# Mutating an antibody Fv against a BLUF domain-containing protein

The target is a BLUF domain-containing protein from Sphingomonadales: MHRIIYISTAADGLTDAGVADIVATAERDNPANQLTGFLLYNQRNFLQMLEGPRDRIGSLMRRIISDERHHGIVMMVDEEIAARSCADWQMRWIRLSLDMGRRSEELQTSLPVLSPGATQIVRNFALLS

The starting Fv, numbered sequentially along each chain: VH: QVQLVQSGAEVKKPGSSVKVSCKASGGTLRNYLISWVRQAPGQGLEWMGGIILIFGYTNYAQKFQGRVTITADESTSTAYMELSSLRSEDTAVYYCARSLEMFSYNGLAVWGKGTTVTVSS VL: QSVLTQPPSVSAAPGQKVTISCSGSSSFKYFDFVSWYQQLPGTAPKLLIYDNNKRASGIPDRFSGSKSGTSATLGITGLQTGDEADYYCGTPDFSHGSTIVFGGGTKLTVL

Predicted structure:
């Protein structure tokens, strides 16, 4: 069982409807690939966490890297895990408040339990302005 | 209009360490990839490592793992690269560079002028 | 040895077109987001192309980039004597976290 976290920059002109389409596609396709995870979007950057078999994550990452809806990908977390952190989430879009002061509290209640390093990366992403 | 200003040239003896600084003016380091790239005389570019300060994320080329340490200080907008156990082969110009886009590894747009480090006995 | 292979040198006359190739080794899994740099003698590198084919700000349109599979190409048309420089490709490498790798460089001579 494997976990990755990457950050990317959304393409110019991507709309909230476009992001919703990304999430819907992942929700539909992830069960067949034994993948679970979540997505954050702050109107400029994506953060996505994926958990599942290493080979299935690798195949999906090749498609993600070539997806024109974003660019500037950086792989931040790549770790082996004993169990999934969000097994019921085919792909959860965790919405970030426009109020920066509320994001940390909202993530504390919304974020699954991750490794300390992974949790810090996700929290610091939420503080991007 | 960001500029990267590097510390001055250094002459070092084998076995010592060097710490080169890279200060940003007219912009920020916090949200960008800050890379260190060296170039030995007559040789090509060699990426040593980088830092994304907001994430506390550092990574190094395998060749330099264990000898290089990259840090940054947000309050002074300054990144640092320290290379230890110096050898004559470490004689090179050391550049700092900032990514074009936030977090991005797909282009280094702003470069310092370089810091010449000479290792001789 | 670099995982990105470039020819060591290329040459062409003023006004002509030249191309410089950059090839990823067969073990390079995510060959994408190629950048190109120009280094004039005694100066720091300068970004020409990023994201495979996007020109950096202030770069004239006679510089172009493309990528196909594990191969990328920098094209320069209307060669000028001032284009005589070393040229490097670079790309992210995600094999062990995120790193950047550079090609070995290509010396362009304008004859």

All structures and binding changes here are computed predictions, not measurements.

## 1. Light-chain Tyr30 and Phe94

This design puts leucine in place of both light-chain Tyr30 and Phe94. In CDR-L1, Tyr30 rests on the target's helical Arg62 and Ile65, while Phe94 in CDR-L3 covers target Ile65, Ile73 and Met75. Predicted binding drops, so the starting Fv remains the parent.

Leu30 loses Arg62 and Leu94 loses Met75. Leucine is still hydrophobic, but probably lacks the reach of the rings.

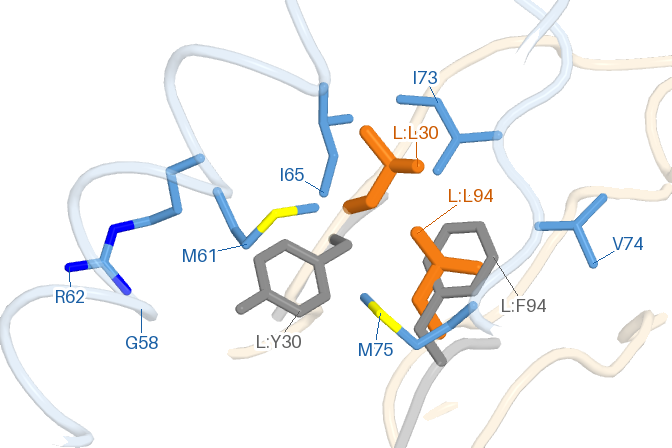
Leucines at light-chain 30 and 94 near target Arg62, Ile65, Ile73 and Met75, with old side chains gray, new ones orange and target residues blue. In every panel, a dashed line is a polar contact in that particular model; a bond that most other predictions lack is treated as absent in the text.

## 2. Heavy-chain Phe55 and light-chain Asp51

Here tryptophan stands in place of heavy-chain Phe55, and leucine in place of light-chain Asp51. Phe55 in CDR-H2 nestles among target Ile7, Met76, Asn124 and Phe125; Asp51 in CDR-L2 touches target His71. Against the parent, this design likely loses on binding by a wide margin.

The complex cannot be placed reliably. Tryptophan may be too bulky, or the loss of the acid beside His71 may matter.

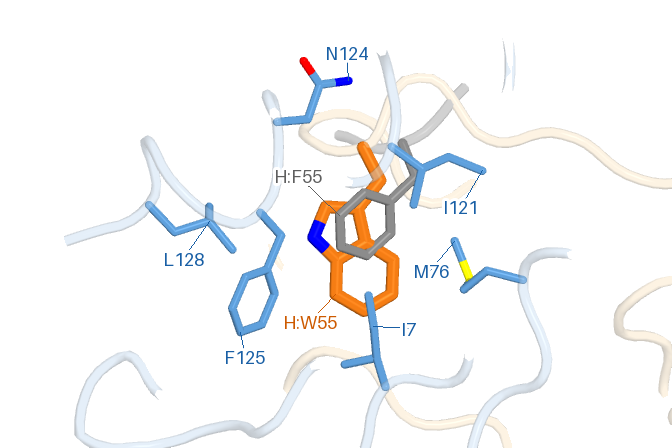
Tryptophan in place of heavy-chain Phe55, with target Ile7, Met76, Asn124 and Phe125.

## 3. Light-chain Asp32

Glutamate goes in place of light-chain Asp32, a CDR-L1 residue that only grazes target Ile65 and Ser66. The mutation yields a tighter predicted binder, which becomes the parent.

Glu32 settles against Ile65. The charge is unchanged, so the extra methylene probably helps by reaching this hydrophobic side chain.

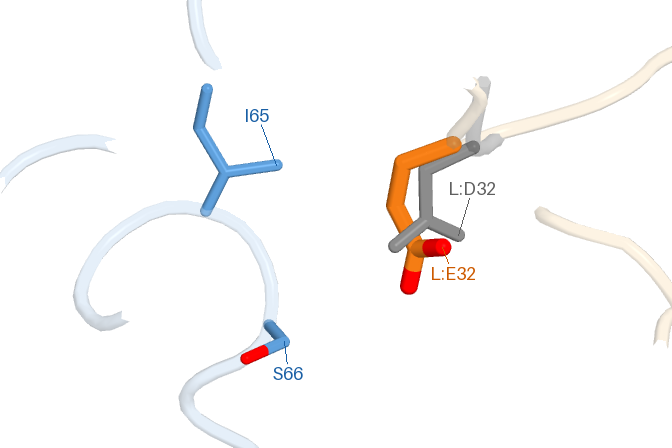
Glutamate in place of light-chain Asp32, beside target Ile65 and Ser66.

## 4. Heavy-chain Met102 and Asn106

In CDR-H3, phenylalanine goes in place of heavy-chain Met102, which leans on target Arg44, and tyrosine in place of Asn106, which skims target His71 and Gly72. Bearing these mutations, the Fv is expected to bind more strongly, and both carry forward.

Tyr106 lies against target Gly72 and Ile73, while Phe102 finds no lasting contact. Light-chain Tyr30 loses target Met61 and Arg62, and light-chain Phe33 loses Ile73. A ring covering the spot left open by tiny Gly72 is a plausible benefit, but neither mutation is tested alone.

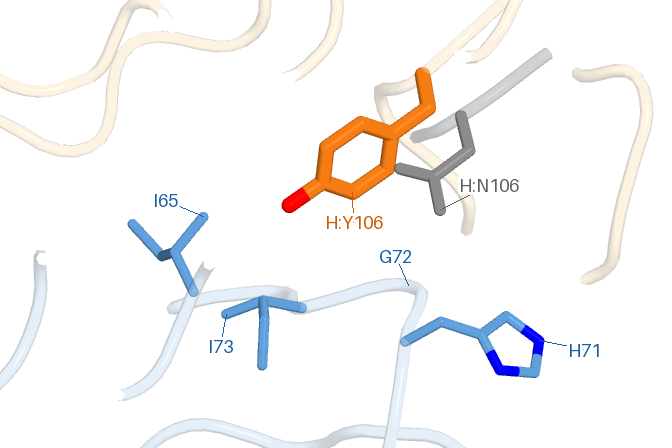
Tyrosine in place of heavy-chain Asn106, with target His71, Gly72 and Ile73.

## 5. Heavy-chain Phe103 and light-chain Phe33

This design has tyrosine in place of heavy-chain Phe103 and leucine in place of light-chain Phe33. Phe103 in CDR-H3 contacts target strand residues Ile7 and Val74, and Phe33 in CDR-L1 contacts target Ile65. The variant shows sharply reduced predicted binding.

Tyr103 merely brushes target Asn45 and Val74, and Leu33 makes no consistent contact. A hydroxyl may sit poorly near Ile7, and leucine may fall short of Ile65.

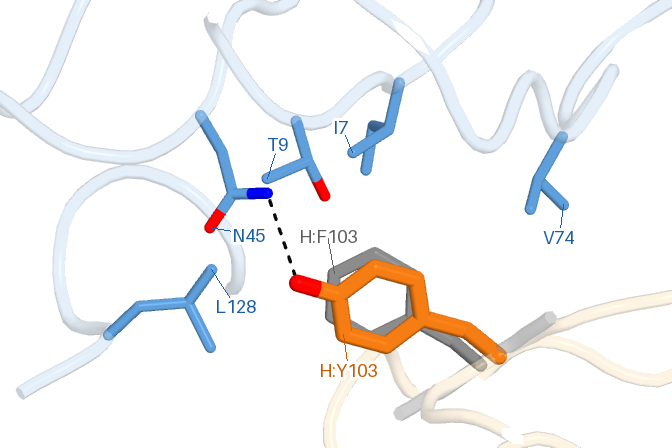
Tyrosine in place of heavy-chain Phe103, with target Ile7, Asn45 and Val74.

## 6. Heavy-chain Phe103 and light-chain Phe31

Now aspartate goes in place of heavy-chain Phe103, the partner of target Ile7 and Val74. Isoleucine goes in place of light-chain Phe31, which has no regular target contact. Modelled binding falls steeply.

Asp103 only skims target His71, Ile31 stays out of contact, and heavy-chain Phe55 loses target Asn124. A short, charged side chain seems ill suited to this hydrophobic patch, though Phe31 could also be supporting its own loop.

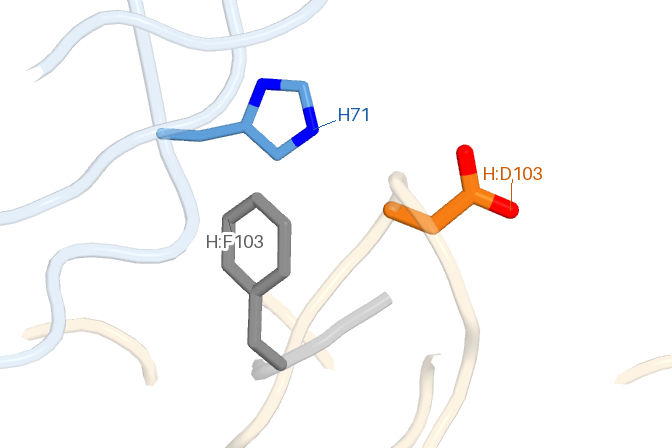
Aspartate in place of heavy-chain Phe103 near target His71, with the old binder overlaid on the new pose.

## 7. Heavy-chain Tyr57 and Glu101

The mutations are serine in place of heavy-chain Tyr57 and aspartate in place of heavy-chain Glu101. Tyr57 in CDR-H2 hydrogen-bonds to the target's Met75 backbone and touches its Met76 and Ile121, while Glu101 in CDR-H3 just reaches target His71. The pair likely loses heavily to the parent on binding.

No dependable pose emerges. I suspect Tyr57 matters more, since serine can replace neither its ring nor its reach, but the effects are not separated.

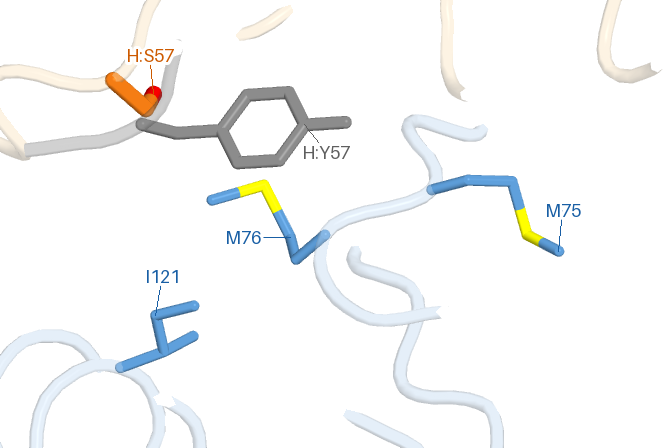
Serine in place of heavy-chain Tyr57, with target Met75, Met76 and Ile121.

## 8. Heavy-chain Phe55 and light-chain Gly97

Lysine goes in place of heavy-chain Phe55, which sits among target Ile7, Met76, Asn124, Phe125 and Leu128. Serine goes in place of light-chain Gly97 in CDR-L3, whose backbone hydrogen-bonds to target Asp78. Together they yield a far looser predicted binder.

The model finds no trustworthy arrangement. Burying a charge in a largely hydrophobic pocket is a likely cost, while the serine's share is unknown.

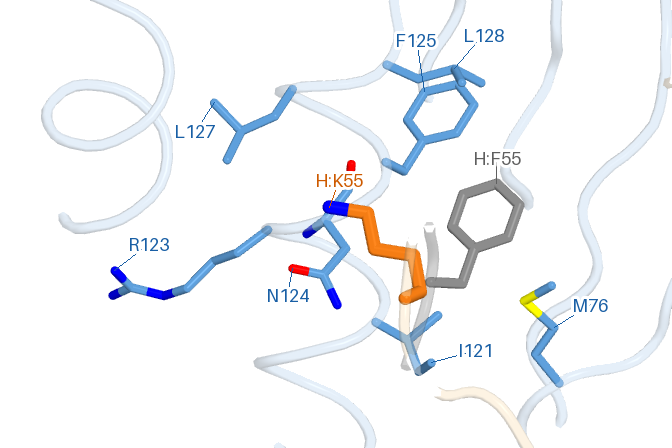
Lysine in place of heavy-chain Phe55, overlaid on the earlier design's pose, with target Met76, Asn124, Phe125 and Leu128.

## 9. Light-chain Gly97 and Ser98

This design puts tyrosine in place of light-chain Gly97 and aspartate in place of light-chain Ser98. The old residues hydrogen-bond along a target strand, Gly97 to Asp78 and Ser98 to the Met75 backbone. With these mutations, the Fv is predicted to bind much less strongly.

Tyr97 loses its bond and hardly meets Asp78. Asp98 keeps the Met75 bond, but brings a charge against target Val74 and Met75. That charge or a poorly fitting ring could be responsible.

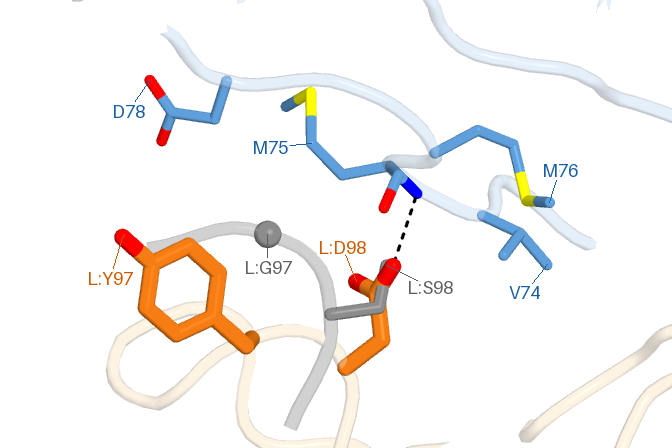
Tyrosine at light-chain 97 and aspartate at 98, along target Val74, Met75, Met76 and Asp78.

## 10. Light-chain Ser98

The only mutation is phenylalanine in place of light-chain Ser98, which hydrogen-bonds to the target's Met75 backbone. The variant shows reduced predicted binding.

Phe98 touches target Val74 but gives up the hydrogen bond, and contacts shift elsewhere too. The strand edge apparently values a small polar partner over extra hydrophobic surface.

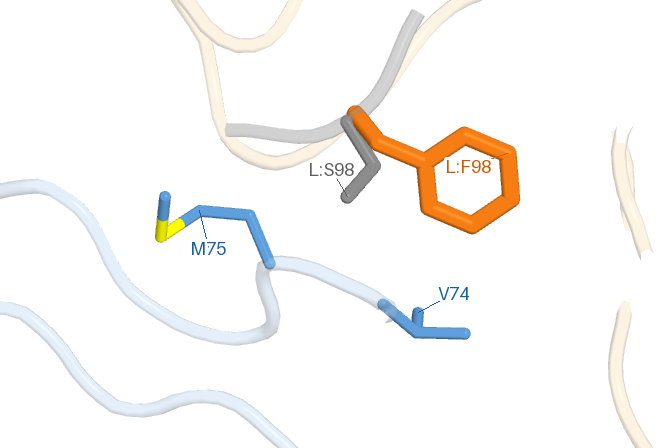
Phenylalanine in place of light-chain Ser98, beside target Val74 and Met75.

## 11. Light-chain Lys29

Serine goes in place of light-chain Lys29, a CDR-L1 residue lying against the like-charged target Arg62. Binding holds about steady in the model, and the parent stays.

Ser29 still touches Arg62. Removing the apparent repulsion brings no clear gain, perhaps because water already screens the charges.

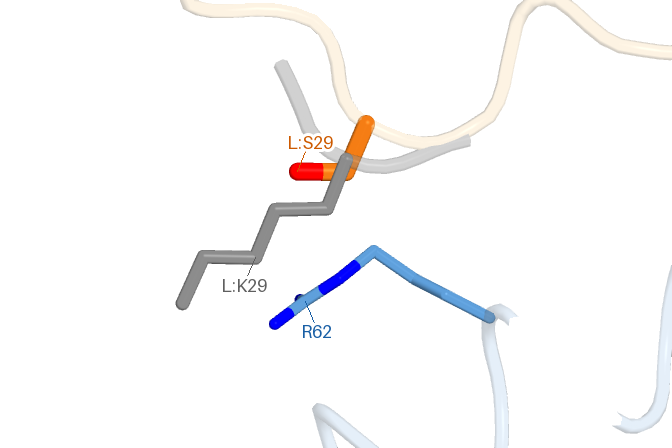
Serine in place of light-chain Lys29, next to target Arg62.

## 12. Light-chain Phe94 and Ser98

Here tryptophan stands in place of light-chain Phe94, which covers target Ile65, Ile73 and Met75. Threonine stands in place of light-chain Ser98, the partner of the Met75 backbone. This design likely ties with the parent on binding and is not kept.

Trp94 retains Ile65 and Met75 and hydrogen-bonds to the Ile73 backbone. Thr98 preserves the Met75 bond and adds contact with target Val74. Heavy-chain Tyr106 loses Ile73, however, so gains and losses may cancel.

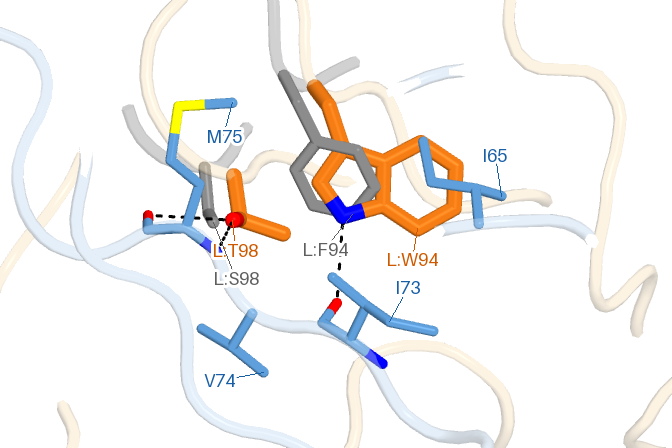
Tryptophan at light-chain 94 and threonine at 98, with target Ile65, Ile73, Val74 and Met75.

## 13. Heavy-chain Phe55

Tyrosine goes in place of heavy-chain Phe55, in the pocket formed by target Ile7, Met76, Asn124, Phe125 and Leu128. The mutation yields a predicted binder roughly equivalent to the parent, which is retained.

Tyr55 keeps most contacts and the backbone hydrogen bond to Asn124, trading Leu128 for target Ser129. The shared six-membered ring seems to do the work, with the hydroxyl simply tolerated.

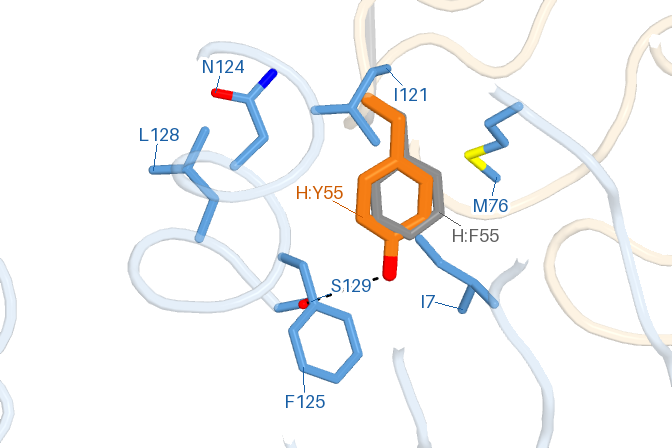
Tyrosine in place of heavy-chain Phe55, among target Ile7, Met76, Asn124, Phe125, Leu128 and Ser129.

## 14. Heavy-chain Ile54 and light-chain Gly97

Valine goes in place of heavy-chain Ile54, which in CDR-H2 lightly touches target Asn124 and Leu128. Leucine goes in place of light-chain Gly97, whose backbone bonds to target Asp78. Bearing both, the Fv is expected to bind more strongly and becomes the parent.

Val54 rests on Leu128, and Leu97 lies along target Met76, Val77 and Asp78. Neighboring light-chain His96 now hydrogen-bonds to Asp78, although light-chain Phe94 loses target Met75. Leucine may fit this strand better than tiny serine or bulky tyrosine, but all three come with a second mutation, so the credit is uncertain.

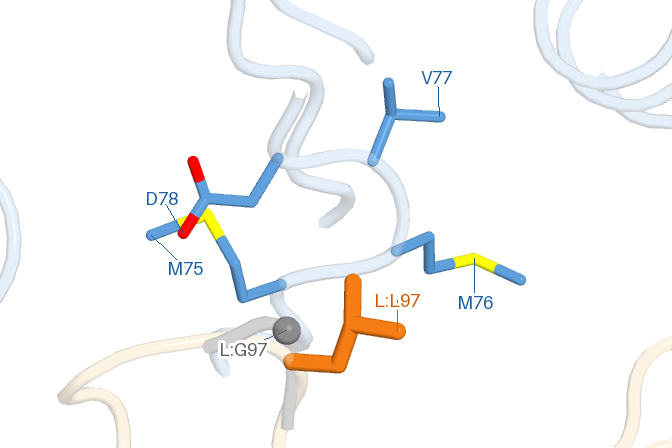
Leucine in place of light-chain Gly97, along target Met75, Met76, Val77 and Asp78.

## 15. Heavy-chain Phe103

Glutamine goes in place of heavy-chain Phe103, which in this parent contacts target Ile7. The variant shows weaker predicted binding.

Gln103 leaves Ile7 and only grazes target His71 and Gly72, while heavy-chain Phe55 loses target Asn124 and Phe125. This single mutation agrees with the tyrosine and aspartate designs in suggesting that the position prefers a nonpolar side chain.

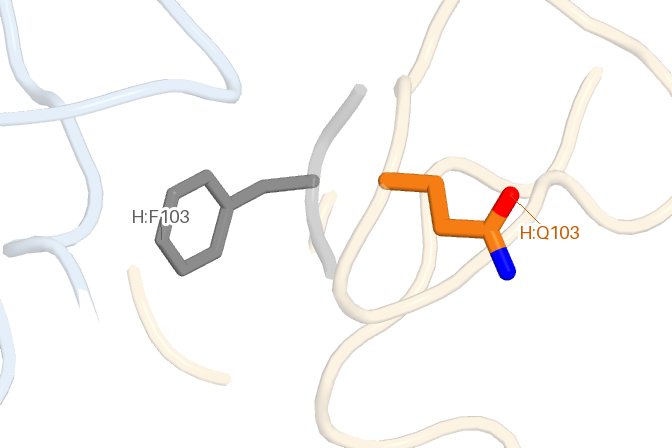
Glutamine in place of heavy-chain Phe103, with the old binder overlaid on the new pose and no target residue near enough to draw.

## 16. Light-chain Phe94 and Ser98

This design has tyrosine in place of light-chain Phe94, which touches target Ile65 and Ile73, and leucine in place of light-chain Ser98. That serine contacts target Val74 and bonds to the Met75 backbone through both side chain and backbone. Modelled binding drops, so the parent stays.

Tyr94 keeps its neighbors, adding Met75 and a hydrogen bond to the Ile73 backbone. Leu98 loses the Met75 bonds, and light-chain His96 loses target Asp78. Leucine is the likelier cause, given the result for phenylalanine alone at 98.

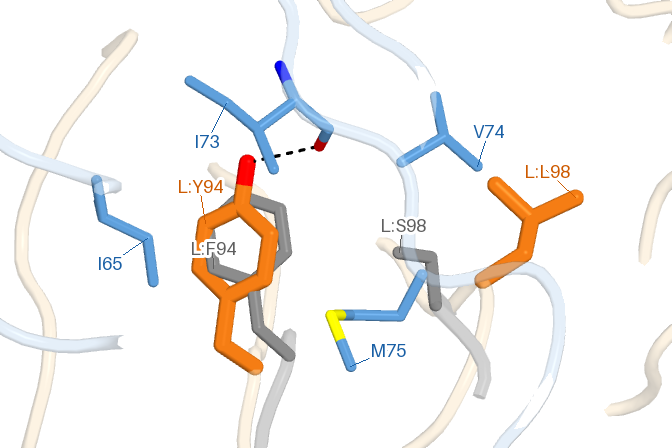
Tyrosine at light-chain 94 and leucine at 98, with target Ile65, Ile73, Val74 and Met75.

## What the predictions favor

Design 14 is the best overall, with a confidently modelled interface and far better predicted binding than the start. It carries heavy-chain Val54, Phe102 and Tyr106, plus light-chain Glu32 and Leu97.

Its sequence is: VH: QVQLVQSGAEVKKPGSSVKVSCKASGGTLRNYLISWVRQAPGQGLEWMGGIILVFGYTNYAQKFQGRVTITADESTSTAYMELSSLRSEDTAVYYCARSLEFFSYYGLAVWGKGTTVTVSS VL: QSVLTQPPSVSAAPGQKVTISCSGSSSFKYFEFVSWYQQLPGTAPKLLIYDNNKRASGIPDRFSGSKSGTSATLGITGLQTGDEADYYCGTPDFSHLSTIVFGGGTKLTVL

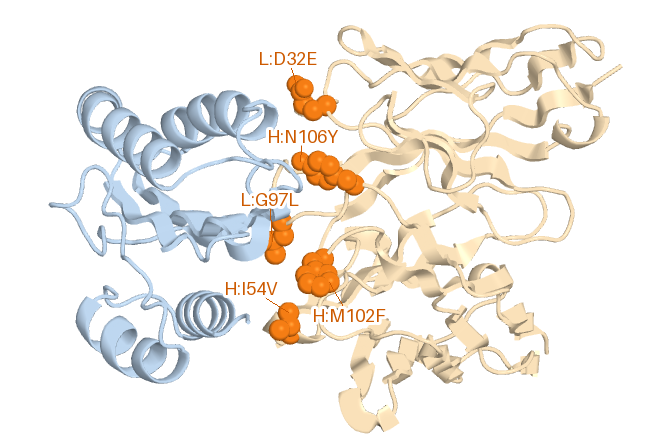
The final complex, with the target pale blue, the binder pale orange and side chains that differ from the start as orange spheres.

On the heavy chain, the predictions favor phenylalanine or tyrosine at 55, in the target's Ile7, Met76 and Phe125 pocket, and phenylalanine at 103 against Ile7. The best design also has tyrosines at 57 and 106, by target Met76 and Gly72, and valine at 54 against Leu128.

On the light chain, they favor aromatic rings at 30, 33 and 94 and glutamate at 32, all around target Ile65. Along the target's Val74 to Asp78 strand, they favor leucine at 97 and a small hydroxyl side chain at 98 that bonds to the Met75 backbone.

They argue against polar residues at heavy-chain 103, large hydrophobic residues at light-chain 98, charges against hydrophobic patches and shrinking the contacting rings. The clearest support comes from the single mutations at light-chain 32 and 98 and heavy-chain 55 and 103; preferences drawn from paired mutations are more tentative.